# Minibinder substitutions against a putative thioesterase from Gammaproteobacteria

Target sequence: MHTAYIDSYKEIMRVRFRDTDAQGHMFFANYLVFADEVAGNYMRELGFDWSDTAKLPSYVFTVNASCDYIHECHAGDEVEVEVGYEKLGNTSATLGFSMRRVSDGEALAKGSFIQVFVNRDSRKPMPVPDSVRKILNASADKKT

Starting binder: SFFNVNPNANSRDQMSAMLILMIRQYERFAASGDEDGMEFMKKQIEEFAEIFRKYLEEEEKKQ

All structures and binding outcomes described here come from computation, not from experiment.

## p.Phe29Trp

Introducing p.Phe29Trp into the starting binder, which serves as the initial template, shifts predicted binding sharply for the worse. Phe29, in the binder's first helix, lies against target strand residues Tyr59 and Phe61. With tryptophan, no reliable binding arrangement emerges, suggesting that the larger ring does not fit. The template is kept.

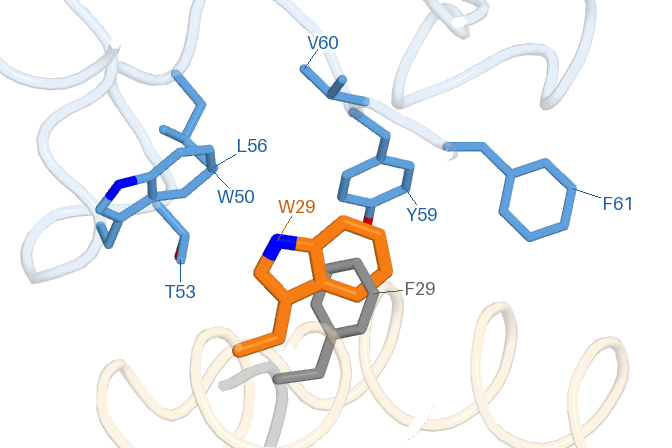
Position 29 in p.Phe29Trp near target Tyr59 and Phe61, with the old side chain gray, the new one orange and target residues blue. In every panel, a dashed line is a polar contact in that particular model; the text follows the consensus of the predictions, so the two can differ.

## p.Asp36Glu

With p.Asp36Glu in the sequence, predicted affinity is about the same. Asp36, in the binder's second helix, forms a salt bridge with target loop residue Arg123, and the longer glutamate preserves it. Binder Phe3 also gains contact with target Phe61, without evident benefit. The substitution is not retained.

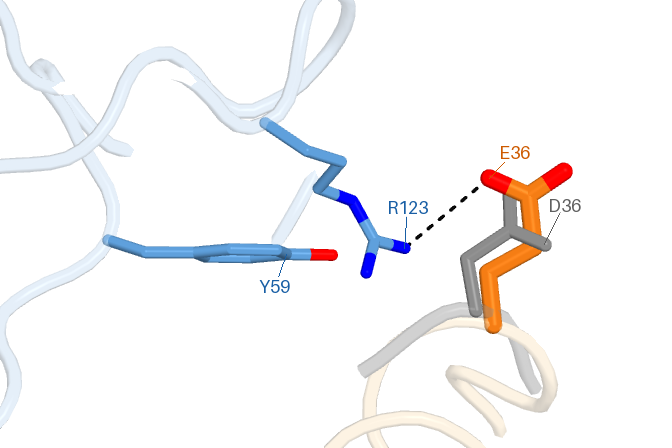
The p.Asp36Glu site with target Tyr59 and Arg123.

## p.Asn8Glu

The p.Asn8Glu substitution appears to help modelled binding, and this variant becomes the template. Neither side chain makes lasting contact with the target from this binder loop position. Elsewhere, binder Met18 gains target Ala65, while binder Phe3 loses target Val63. These small shifts do not clearly explain the improvement.

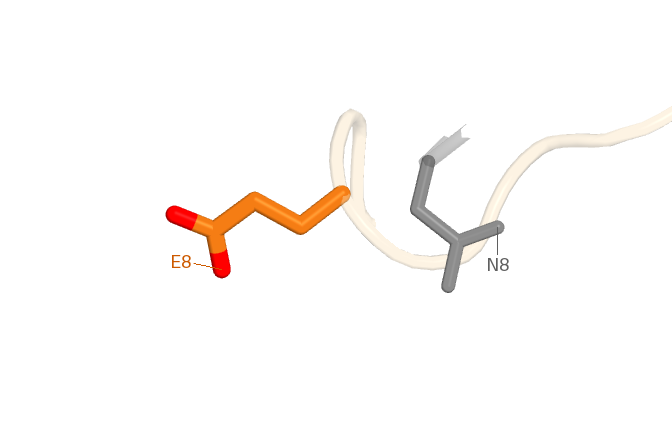
The p.Asn8Glu site, with the old binder superimposed on the new pose and no target residue near enough to show.

## p.Asp13Lys and p.Gln14Asp

When p.Asp13Lys and p.Gln14Asp are modelled together, the complex is stabilized, and both enter the template. In the first helix, Lys13 keeps the contact that aspartate makes with target Phe28 and also reaches target Tyr69. Binder Gln14 only grazes target Ala65, Ser66 and Cys67, whereas Asp14 sits against the first two and hydrogen-bonds to the Cys67 backbone.

Binder Met18 also gains target Thr62, and binder Ser32 loses target Ser51. A short carboxylate plausibly suits an exposed strand backbone, but neither substitution is tested alone, so the gain belongs to the pair.

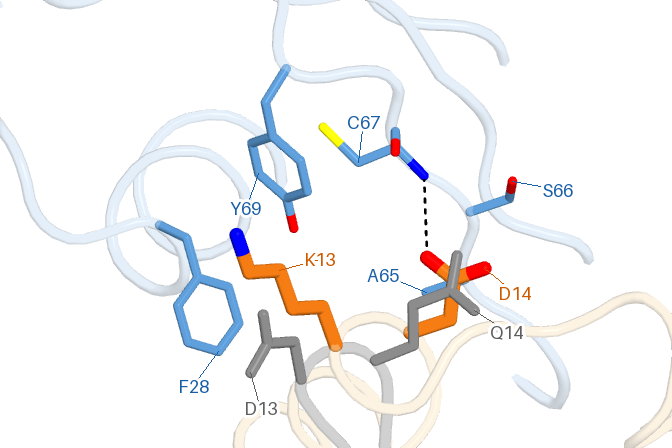
The p.Asp13Lys and p.Gln14Asp sites with target Phe28, Ala65, Ser66, Cys67 and Tyr69.

## p.Ser32Leu and p.Asp36Met

The variant carrying p.Ser32Leu and p.Asp36Met is predicted to associate about as readily as the template, which stays in place. Binder Ser32 only brushes target Trp50 and Thr53, while leucine rests on target Ser51. Methionine at binder position 36 trades the Arg123 salt bridge for packing against target Arg120 and Asp121.

Binder Leu21 gains target Val33 and binder Gln25 hydrogen-bonds to the target Val60 backbone, but binder Arg24 loses its salt bridge to target Asp36. The gains and losses may cancel.

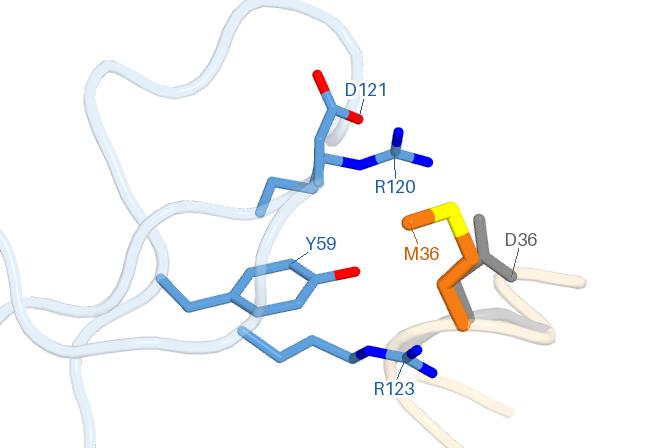
The p.Asp36Met site with target Tyr59, Arg120, Asp121 and Arg123.

## p.Phe40Arg

The sequence containing p.Phe40Arg is predicted to bind far more loosely and is discarded. From the second helix, binder Phe40 nestles against target Phe61, Val118 and Arg123. The arginine variant has no dependable modelled placement. Replacing an aromatic ring with a positive charge, on a largely nonpolar patch beside a target arginine, is the likely cause.

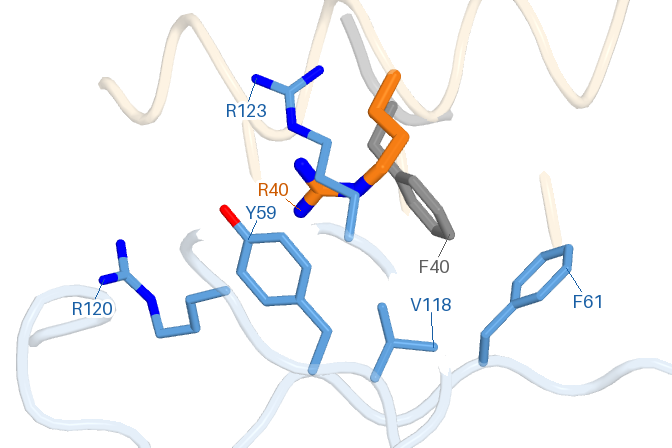
The p.Phe40Arg variant superimposed on the template pose, with target Tyr59, Phe61, Val118, Arg120 and Arg123.

## p.Leu21Val

Placed in the template, p.Leu21Val leaves predicted binding roughly where it was and is not adopted. Leu21, in the binder's first helix, contacts target Asp36 and Phe113, whereas the shorter valine contacts target Thr62.

Binder Ile20, Arg24 and Arg28 gain packing against target Ala29, Asp36 and Trp50, respectively. Lost are the contact of binder Arg24 with target Val33, the hydrogen bond from binder Asp34 to target Tyr59, and the Arg123 salt bridge. The interface seems able to resettle around a smaller aliphatic residue.

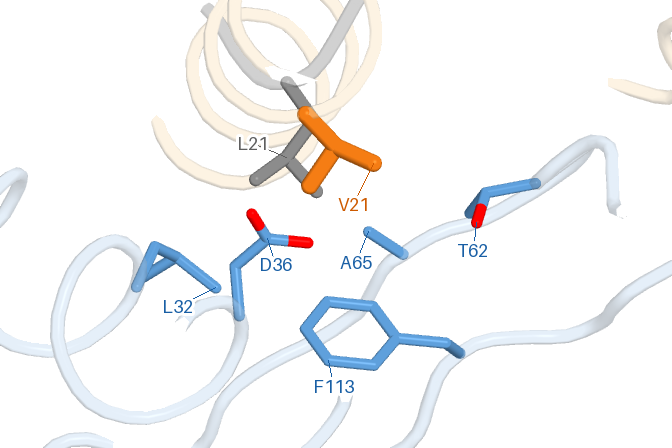
The p.Leu21Val site with target Leu32, Asp36, Thr62, Ala65 and Phe113.

## p.Ile20Val

Once p.Ile20Val is present, expected affinity is essentially unchanged, so the template stands. Binder Ile20 makes only glancing contact with target helix residues Ala29 and Val33, and valine still skims Val33. There is probably little packing to lose here. Binder Gln25 gains the hydrogen bond to the target Val60 backbone, again without a net gain.

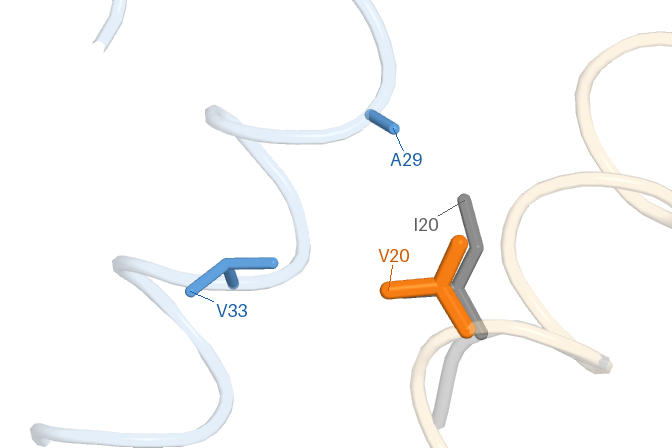
The p.Ile20Val site with target Ala29 and Val33.

## p.Phe3Pro

The p.Phe3Pro substitution seems to hurt computed binding and is set aside. Phe3, in the binder's N-terminal loop, rests on target Phe61, while proline holds no persistent target contact. Loss of aromatic packing is a plausible cause, although proline also restricts the backbone.

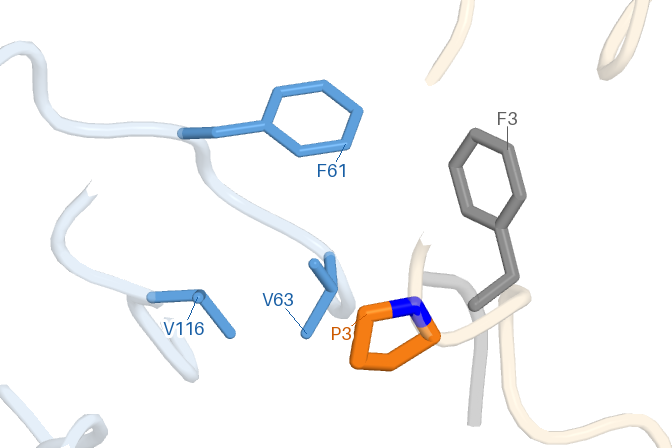
The p.Phe3Pro site with target Phe61, Val63 and Val116.

## p.Phe3His

Modelling p.Phe3His destabilizes the complex, and the template keeps phenylalanine. Histidine also fails to maintain the contact with target Phe61. Because it lacks proline's backbone constraint, the shared result suggests that this position needs a large nonpolar surface, which a smaller, polar ring does not supply.

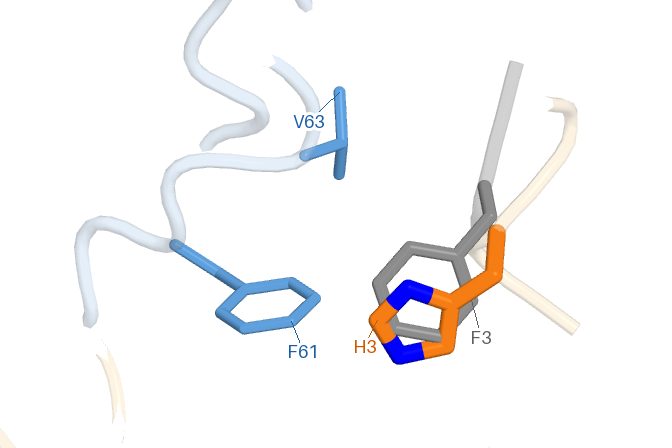
The p.Phe3His site with target Phe61 and Val63.

## p.Asp36Gln

The p.Asp36Gln variant is expected to associate about as well as the template and is not carried forward. The neutral amide gives up the salt bridge and lies only loosely against target Tyr59, Arg120, Asp121 and Arg123. Binder Gln25 again bonds to the target Val60 backbone. Together with the glutamate and methionine variants, this suggests that a charge at binder position 36 is dispensable.

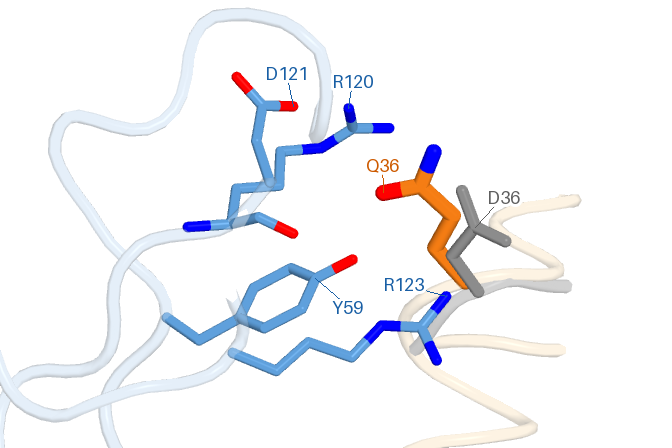
The p.Asp36Gln site with target Tyr59, Arg120, Asp121 and Arg123.

## p.Phe2Val

With p.Phe2Val, the binder is predicted to hold the target much more loosely, so the template is unchanged. Phe2, in the binder's N-terminal loop, covers a nonpolar patch formed by target Phe61, Val63, Val116, Val118 and Pro125. Valine retains only faint contact with Val63, and binder Lys13 loses target Tyr69. Hydrophobicity alone appears insufficient, as the side chain must also span the patch.

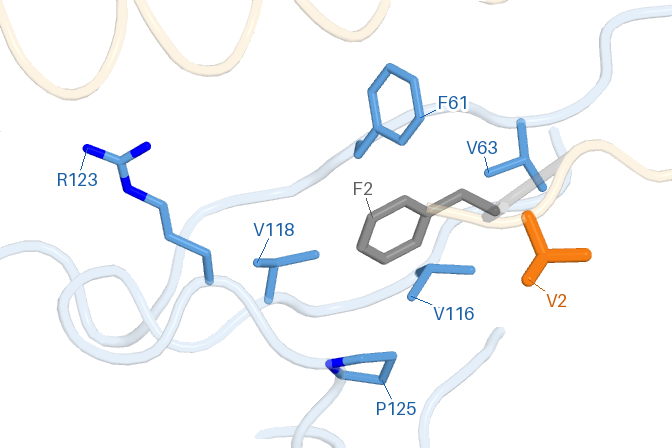
The p.Phe2Val site with target Phe61, Val63, Val116, Val118, Arg123 and Pro125.

## p.Leu21Tyr

In the template background, p.Leu21Tyr shifts predicted binding very unfavorably and is dropped. Whereas leucine fits against target Asp36 and Phe113, the tyrosine variant yields no trustworthy complex. Since valine is tolerated, the likely problem is excess bulk, perhaps compounded by burial of the hydroxyl group.

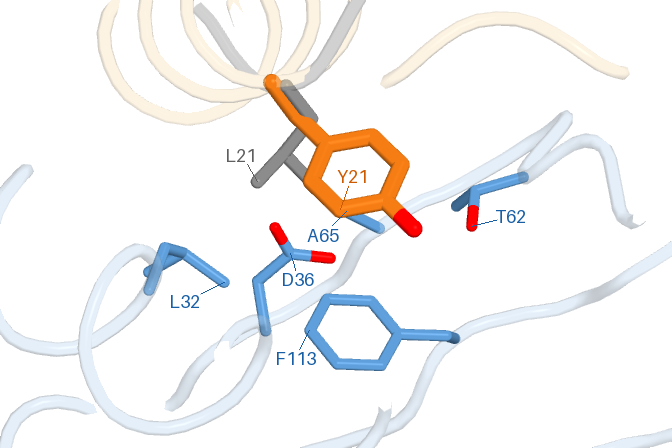
The p.Leu21Tyr variant superimposed on the template pose, with target Leu32, Asp36, Thr62, Ala65 and Phe113.

## p.Phe3Val and p.Met18Thr

Once p.Phe3Val and p.Met18Thr are both in the sequence, predicted affinity is lower, and neither is kept. Binder Val3 loses the contact with target Phe61. Met18, in the first helix, lies along the target strand from Thr62 to Ala65, whereas threonine packs only against Asn64 and hydrogen-bonds to the Ala65 backbone.

Binder Asn6 gains target Asn64, and binder Gln25 bonds to the target Val60 backbone. The other position 3 variants suggest that losing Phe3 could account for the decline, so the effect of threonine remains unresolved.

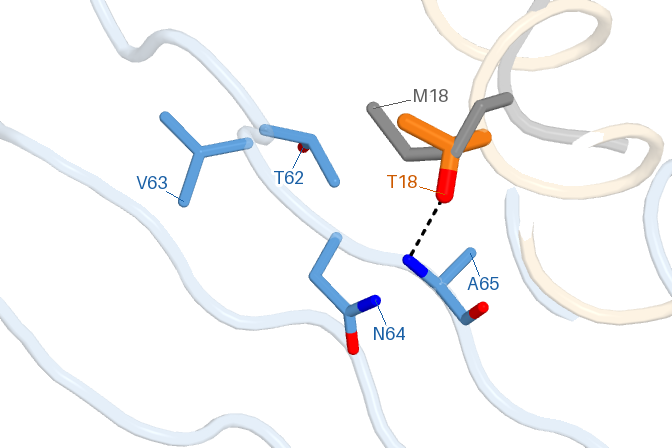
The p.Met18Thr site with target Thr62, Val63, Asn64 and Ala65.

## p.Ser16Ala

The p.Ser16Ala substitution seems not to matter for modelled binding, and serine stays. Ser16, in the binder's first helix, lies against target Phe28, and alanine makes only marginal contact with that ring. The serine hydroxyl therefore appears to contribute little.

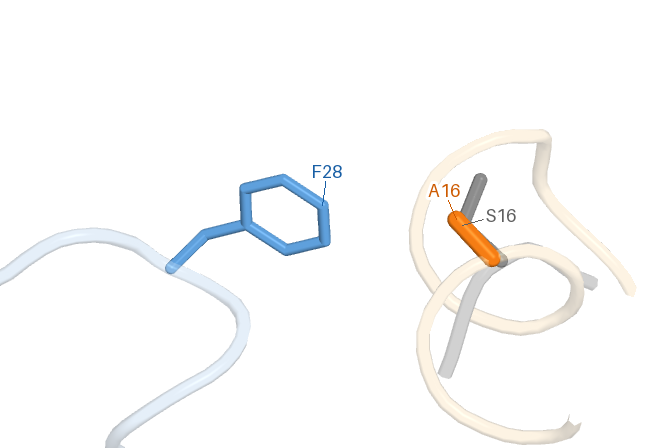
The p.Ser16Ala site with target Phe28.

## p.Met18Leu

When p.Met18Leu is modelled, the complex is stabilized, and the variant becomes the template. Leucine keeps methionine's contacts with target Thr62, Val63 and Asn64 but gives up Ala65. The contacts alone thus do not explain the gain. A less flexible, helix-favoring side chain may settle against the strand at lower entropic cost.

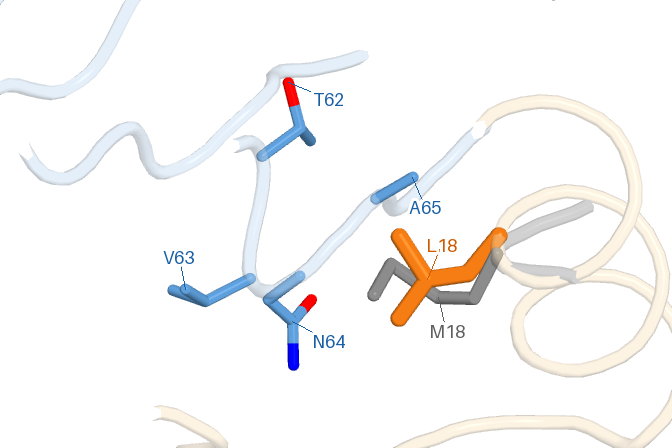
The p.Met18Leu site with target Thr62, Val63, Asn64 and Ala65.

## Resulting design

The best design carries p.Asn8Glu, p.Asp13Lys, p.Gln14Asp and p.Met18Leu. It is predicted to bind far better than the starting binder, with a confidently modelled interface.

Final binder: SFFNVNPEANSRKDMSALLILMIRQYERFAASGDEDGMEFMKKQIEEFAEIFRKYLEEEEKKQ

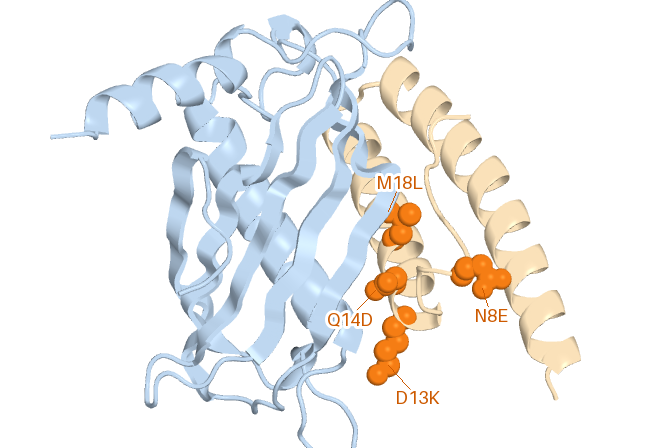
The whole final complex, with the target pale blue, the binder pale orange and side chains that differ from the start as orange spheres.

## What the predictions favor

The predictions favor phenylalanine at binder positions 2, 3, 29 and 40, covering the target's largely nonpolar strand surface around Tyr59, Phe61, Val63, Val116 and Val118. They also favor a modest aliphatic residue at binder position 21 and leucine at 18. Lys13 and Asp14 are favored as a pair, with Asp14 bonding to the target Cys67 backbone. Glu8 is preferred without a direct contact to explain it.

Binder positions 16, 20, 32 and 36 tolerate the substitutions tried, and the salt bridge to target Arg123 appears optional. The changes to avoid are smaller or more polar residues at binder positions 2 and 3, a larger ring at 29, a bulky aromatic at 21 and a positive charge at 40.